# Side-chain swaps in a minibinder against CDP-paratose 2-epimerase

The target is bacterial CDP-paratose 2-epimerase.

Target sequence: MSENESIEIGNKINIYNNGLWSYKLETEQLIKSNIKKVFDFYATPKNLNLITPPFLNFKILGNFIDTTAEGMEFTYKLKLHKIPVFWKSRIEQWDPPNKFVDKQLFGPYLKWHHYHFFEAVGDLTKVIDIVYYTVPGGALIHKLFVKKDLINIFNYRKKSLDNIFN

Starting binder sequence: SKEKKRKKAIELNDAAFFAIAQNPKDPIIKKYTREAMELYKQIGDFKIALFFVMIAIVQYGPGFLDLLQEFLQ

The predicted pose of the binder on its target:
Amino acid sequence: MSENESIEIGNKINIYNNGLWSYKLETEQLIKSNIKKVFDFYATPKNLNLITPPFLNFKILGNFIDTTAEGMEFTYKLKLHKIPVFWKSRIEQWDPPNKFVDKQLFGPYLKWHHYHFFEAVGDLTKVIDIVYYTVPGGALIHKLFVKKDLINIFNYRKKSLDNIFN
Amino acid sequence: SKEKKRKKAIELNDAAFFAIAQNPKDPIIKKYTREAMELYKQIGDFKIALFFVMIAIVQYGPGFLDLLQEFLQ
Repeated sequence: MSENESIEIGNKINIYNNGLWSYKLETEQLIKSNIKKVFDFYATPKNLNLITPPFLNFKILGNFIDTTAEGMEFTYKLKLHKIPVFWKSRIEQWDPPNKFVDKQLFGPYLKWHHYHFFEAVGDLTKVIDIVYYTVPGGALIHKLFVKKDLINIFNYRKKSLDNIFN
Repeated sequence: SKEKKRKKAIELNDAAFFAIAQNPKDPIIKKYTREAMELYKQIGDFKIALFFVMIAIVQYGPGFLDLLQEFLQ
């Protein structure tokens, strides 16, 4: 599989093959706010609720911590097509205000590794998302469910961030 | 009806999920998972049945791999 579909809604979302059952998603968004404010928004774990689609029934579990640091782990409950799942992430790298990386320790993917980059562009911020992920069931499950789900999730995130900052 | 069977399959999904949170080795988890898979197949939701089996394998462990063979039958 040499080509992946992308959907353009304001900003482009690209998905590429990246090995056996594995894919790379990348997208960027320009936010009308300075880099410190944008990064601090991401650094507040409860703000994830504000940018996650309601159809996921997303909930952060356990004791709430309103700060983030390298090595912290977060557990979530959500539903994928009405199927309940647990998801546990670890902050693998934390480099404010320019970068952080989270990794799935347990969840619906075989692998999920999410890079967040933040670049100042004048008074604005370019936010870049790069996700490396591996899908159980490979190309079939990716085509039937995961590709569309991820495009919808990231488009929702972009619209939510536009509403919050713009 | 198909809608009643779909609702039951969702209830079984939720029950399996609750059971795993209590005791991940409880054999009822696989029973509920198998029953939900079969209901999805009976109503023709083969895509959802497959998706559910793959999620169960990842979330509940490789002891659920035989459900994939059962799905294919």

All structures and effects on binding described here are computed predictions, not laboratory measurements.

## Helix 3 and the target's nonpolar surface

The first variant changes phenylalanine 51 to leucine in binder helix 3 and is predicted to bind more tightly than the starting design. Phe51 lies against target Leu80, His81, Ile83, Ile141 and Phe145, whereas leucine keeps only His81, Ile83 and Phe145. Binder Ile55 also trades target Pro108 for Leu80, so the smaller side chain may let the helix settle more comfortably. This variant becomes the parent, the design on which further swaps are made.

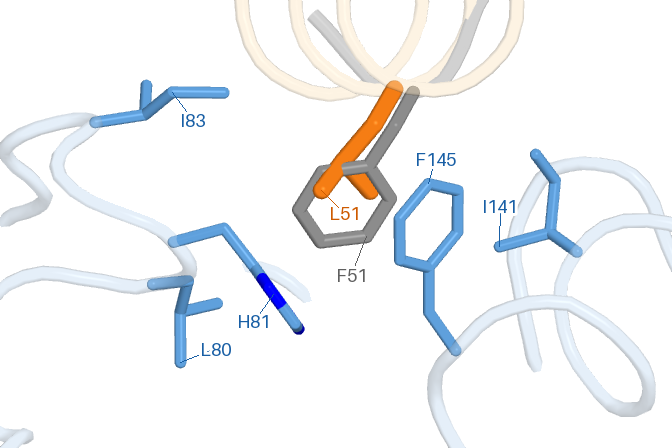
Phenylalanine 51 (gray, old) to leucine (orange, new), with target Leu80, His81, Ile83, Ile141 and Phe145 in blue. Each close-up shows one of several predicted models, with close polar atoms joined by dashes; some don't hold up in repeat predictions, and the text doesn't count them.

Predicted affinity rises again with methionine 54 to valine, a turn further along. Both residues touch target Pro136 and Ile141, so the contacts alone do not explain the gain. A compact, less flexible side chain may cover this nonpolar spot at a lower cost in lost motion. Val54 joins Leu51 in the parent.

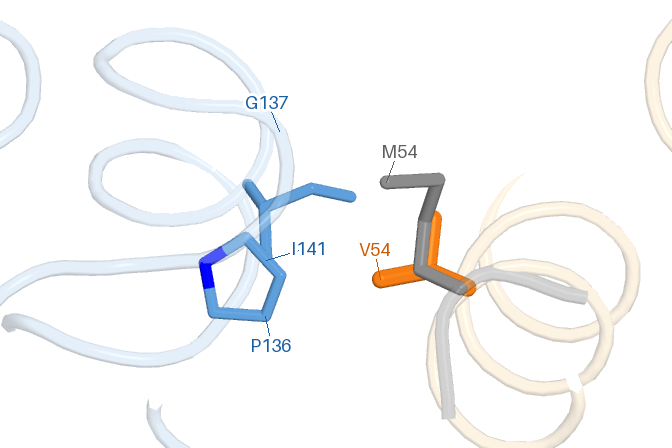
Methionine 54 to valine, beside target Pro136, Gly137 and Ile141.

Swapping leucine 50 to tryptophan in helix 3 makes predicted binding far weaker. Tryptophan still meets target Ile141, and binder Asn13 picks up target Pro84. However, binder Ile48, Val54 and Ile55 lose target Phe145, Ile141 and Leu80, respectively, which suggests that the bulky ring pushes the helix out of place. Leu50 stays.

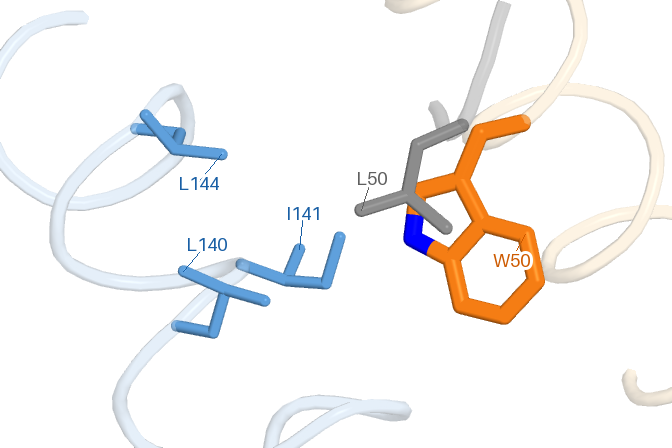
Leucine 50 to tryptophan, with target Leu140, Ile141 and Leu144.

Changing lysine 47 to asparagine, earlier in the same helix, leaves predicted affinity about the same. Asparagine rests against target Leu144 and Phe145 as lysine does, so the positive charge appears dispensable. The parent keeps Lys47.

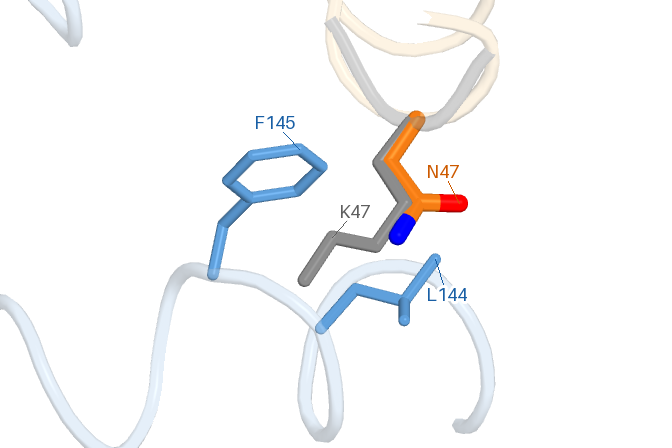
Lysine 47 to asparagine, next to target Leu144 and Phe145.

## The aromatic position on helix 1

With phenylalanine 17 to tyrosine in binder helix 1, predicted affinity falls sharply. Phe17 lies across the target strand residues Lys77, Pro84, Val85 and Phe86. Tyrosine holds no consistent contact with the target, while binder Asn13 now reaches target Pro84. The site may have no room or no polar partner for the added hydroxyl, and the swap is dropped.

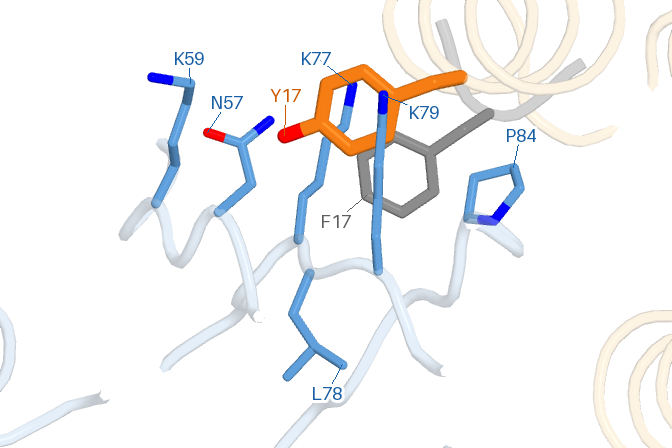
Phenylalanine 17 to tyrosine, with the old binder overlaid on the new pose near target Asn57, Lys59, Lys77, Leu78, Lys79 and Pro84.

The variant taking phenylalanine 17 to tryptophan is also predicted to bind far more weakly than the parent. The larger ring retains target Lys77, Pro84 and Phe86 but loses Val85, and binder Asn13 again meets target Pro84. Aromatic character alone seems insufficient, with the site fitting the size and plain ring of phenylalanine. Phe17 remains.

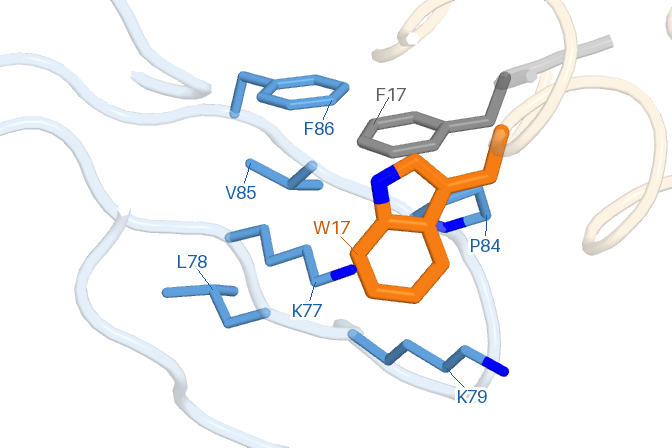
Phenylalanine 17 to tryptophan, among target Lys77, Leu78, Lys79, Pro84, Val85 and Phe86.

## The middle of helix 3

Changing leucine 51 to valine brings a large fall in predicted affinity. Leucine touches target His81, Ile83 and Phe145, but the valine variant cannot be placed reliably, so its contacts are unknown. Valine is probably too short for this site: the benefit of going smaller than phenylalanine has a limit. Leu51 is retained.

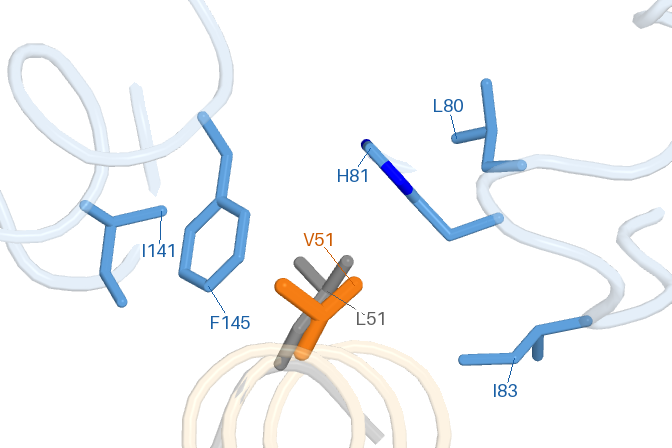
Leucine 51 to valine, with target Leu80, His81, Ile83, Ile141 and Phe145.

Predicted binding is essentially unchanged by isoleucine 55 to leucine. Both isomers sit against target Leu80, Ile83 and Val85, and leucine also reaches Pro108. This nonpolar patch seems to accept either shape, and the added contact brings no evident benefit. The parent keeps Ile55.

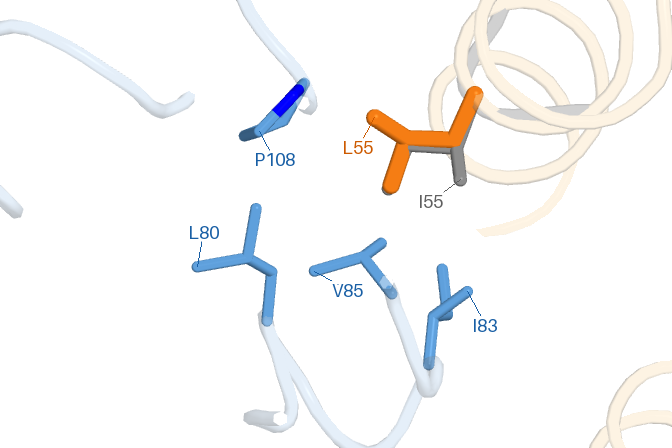
Isoleucine 55 to leucine, beside target Leu80, Ile83, Val85 and Pro108.

## Polar and charged positions

Swapping lysine 8 to glutamate in helix 1 has no clear effect on predicted affinity. Neither residue engages the target consistently, which probably explains why the charge can be reversed. The swap is not carried forward.

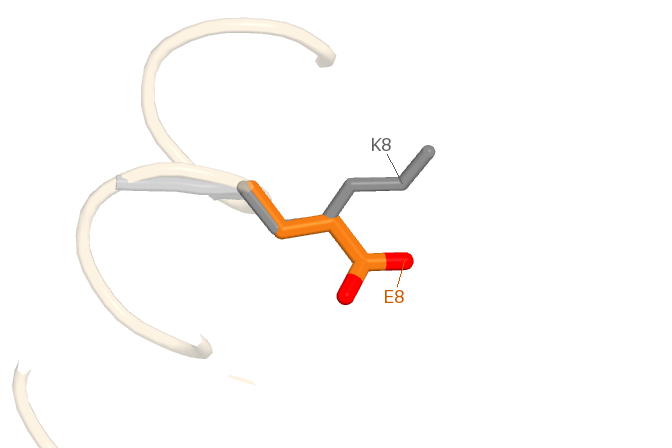
Lysine 8 to glutamate, with no target residue near enough to show.

When helix 3 instead changes at lysine 47 to serine, predicted binding is weaker. Serine keeps target Phe145 but loses Leu144, while binder Leu50 gains target Leu140. Since asparagine preserves lysine's partners and is tolerated, reach seems to matter more here than charge. Lys47 stays.

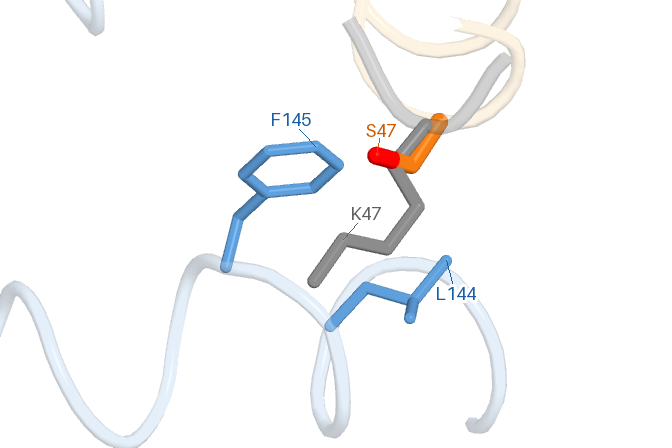
Lysine 47 to serine, with target Leu144 and Phe145.

The swap of glutamine 59 to leucine, late in helix 3, lowers predicted affinity greatly. Glutamine touches target Val85 and Phe106 and forms hydrogen bonds to the backbone of Phe86 and Gly107. Leucine lies against Val85, Phe106 and Gly107, but its side chain cannot form such bonds. Their loss likely removes an anchor and leaves polar backbone groups unpaired. Gln59 is kept.

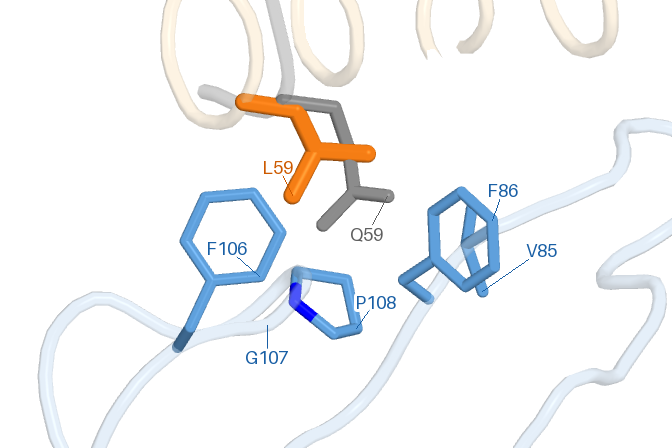
Glutamine 59 to leucine, among target Val85, Phe86, Phe106, Gly107 and Pro108.

A variant with aspartate 14 to asparagine in helix 1 is predicted to bind more weakly. Aspartate forms a salt bridge with target Lys79, whereas the neutral amide only grazes Lys79, Lys82 and Pro84. Binder Ile10 also loses target Lys82. Because aspartate and asparagine are similar in size, the missing charge is the likely cause. Asp14 remains.

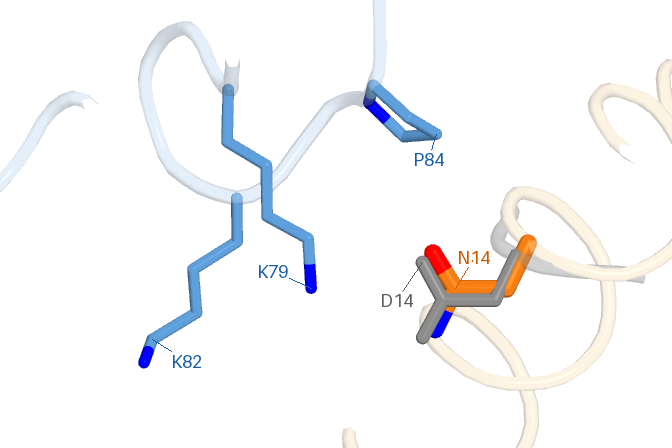
Aspartate 14 to asparagine, near target Lys79, Lys82 and Pro84.

## The nonpolar face of helix 3 and a binder loop

Changing leucine 50 to lysine makes predicted binding much weaker. Leucine rests on target Ile141, while the lysine variant yields no trustworthy arrangement of the complex. A charged group is presumably costly against this water-avoiding surface, and the parent keeps Leu50.

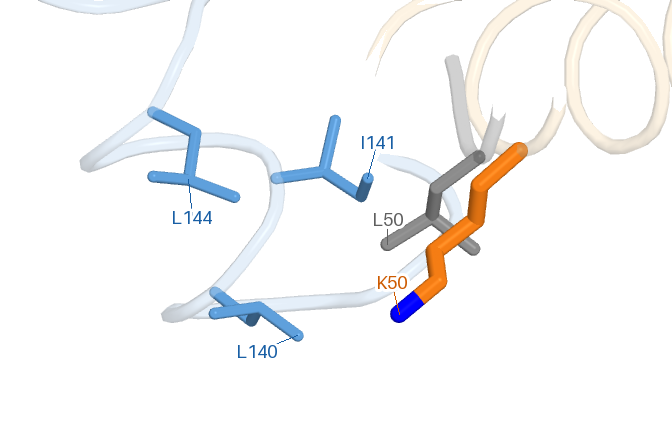
Leucine 50 to lysine, beside target Leu140, Ile141 and Leu144.

With leucine 51 to arginine, predicted affinity also falls steeply. The binder's placement becomes uncertain, leaving nothing to compare with leucine's contacts to target His81, Ile83 and Phe145. The long, charged side chain is probably hard to bury in this largely nonpolar site. Leu51 stays.

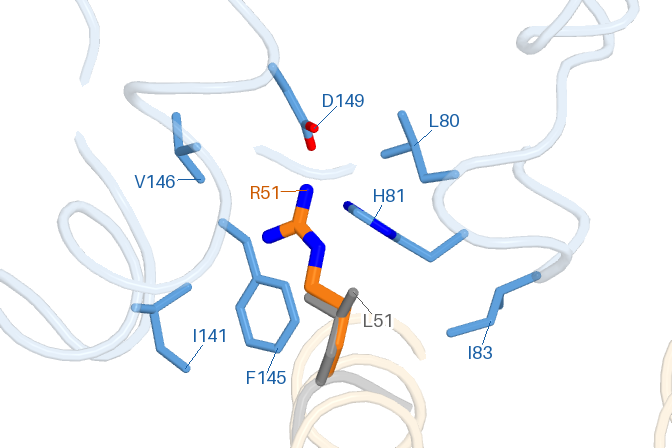
Leucine 51 to arginine, with target Leu80, His81, Ile83, Ile141, Phe145, Val146 and Asp149.

Swapping phenylalanine 52 to valine, the next position along, gives stronger predicted binding. Either residue touches only target Ile83, so the contacts offer no direct explanation. A small branched side chain may supply the useful packing without surplus bulk. Val52 enters the parent.

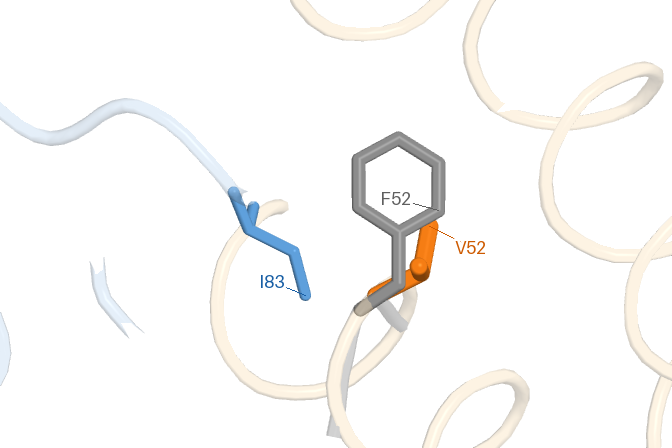
Phenylalanine 52 to valine, next to target Ile83.

Changing lysine 25 to glutamate in a binder loop leaves predicted affinity roughly level with the new parent. The position has no persistent target contact before or after, consistent with its charge mattering little. Lys25 is retained.

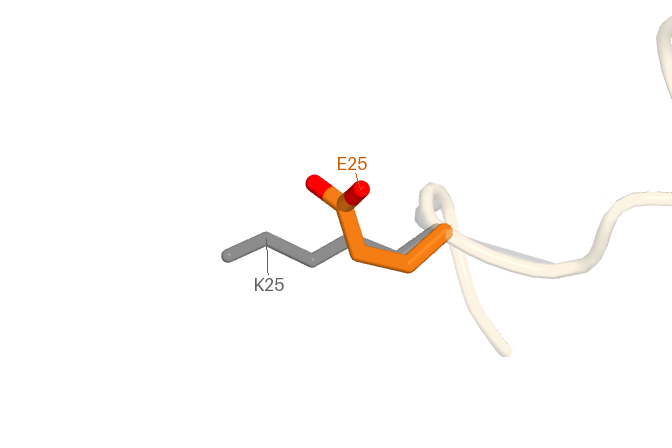
Lysine 25 to glutamate, with no target residue close enough to draw.

## The whole interface

The best design combines phenylalanine 51 to leucine, phenylalanine 52 to valine and methionine 54 to valine. It is predicted to bind far more tightly than the starting design, and its interface is modelled with confidence.

Final binder sequence: SKEKKRKKAIELNDAAFFAIAQNPKDPIIKKYTREAMELYKQIGDFKIALLVVVIAIVQYGPGFLDLLQEFLQ

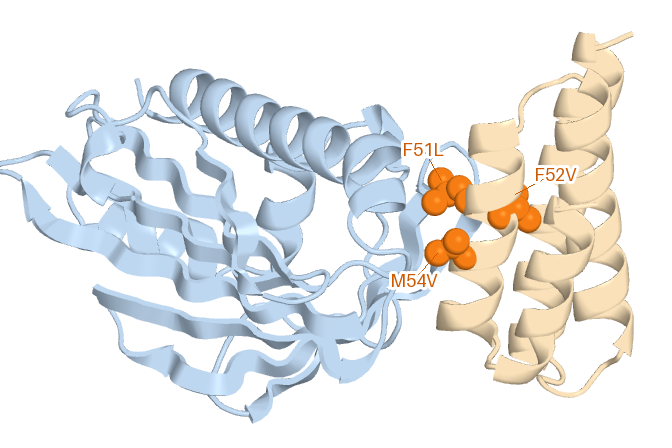
The final complex, with the target pale blue, the binder pale orange and the changed side chains Leu51, Val52 and Val54 as orange spheres.

The predictions favor modestly sized aliphatic side chains along binder helix 3. Leucine is the best residue tried at 51, facing target His81, Ile83 and Phe145, and at 50, facing Ile141. Valine suits 52 and 54, while 55 accepts isoleucine or leucine. Binder Ile48 and Val58, like Ile10 on helix 1, add nonpolar contacts but are untested.

Around this core, the predictions favor binder Phe17 against the target strands, a negative charge at 14 for target Lys79, and glutamine at 59 to hydrogen bond with the target backbone. Position 47 appears to need enough reach for target Leu144, which lysine and asparagine both provide. Charge reversal at 8 or 25 matters little. The changes to avoid are positive charge at 50 or 51, tryptophan at 50, tyrosine or tryptophan at 17, shortening to valine at 51 or serine at 47, and removing the charge at 14 or the amide at 59.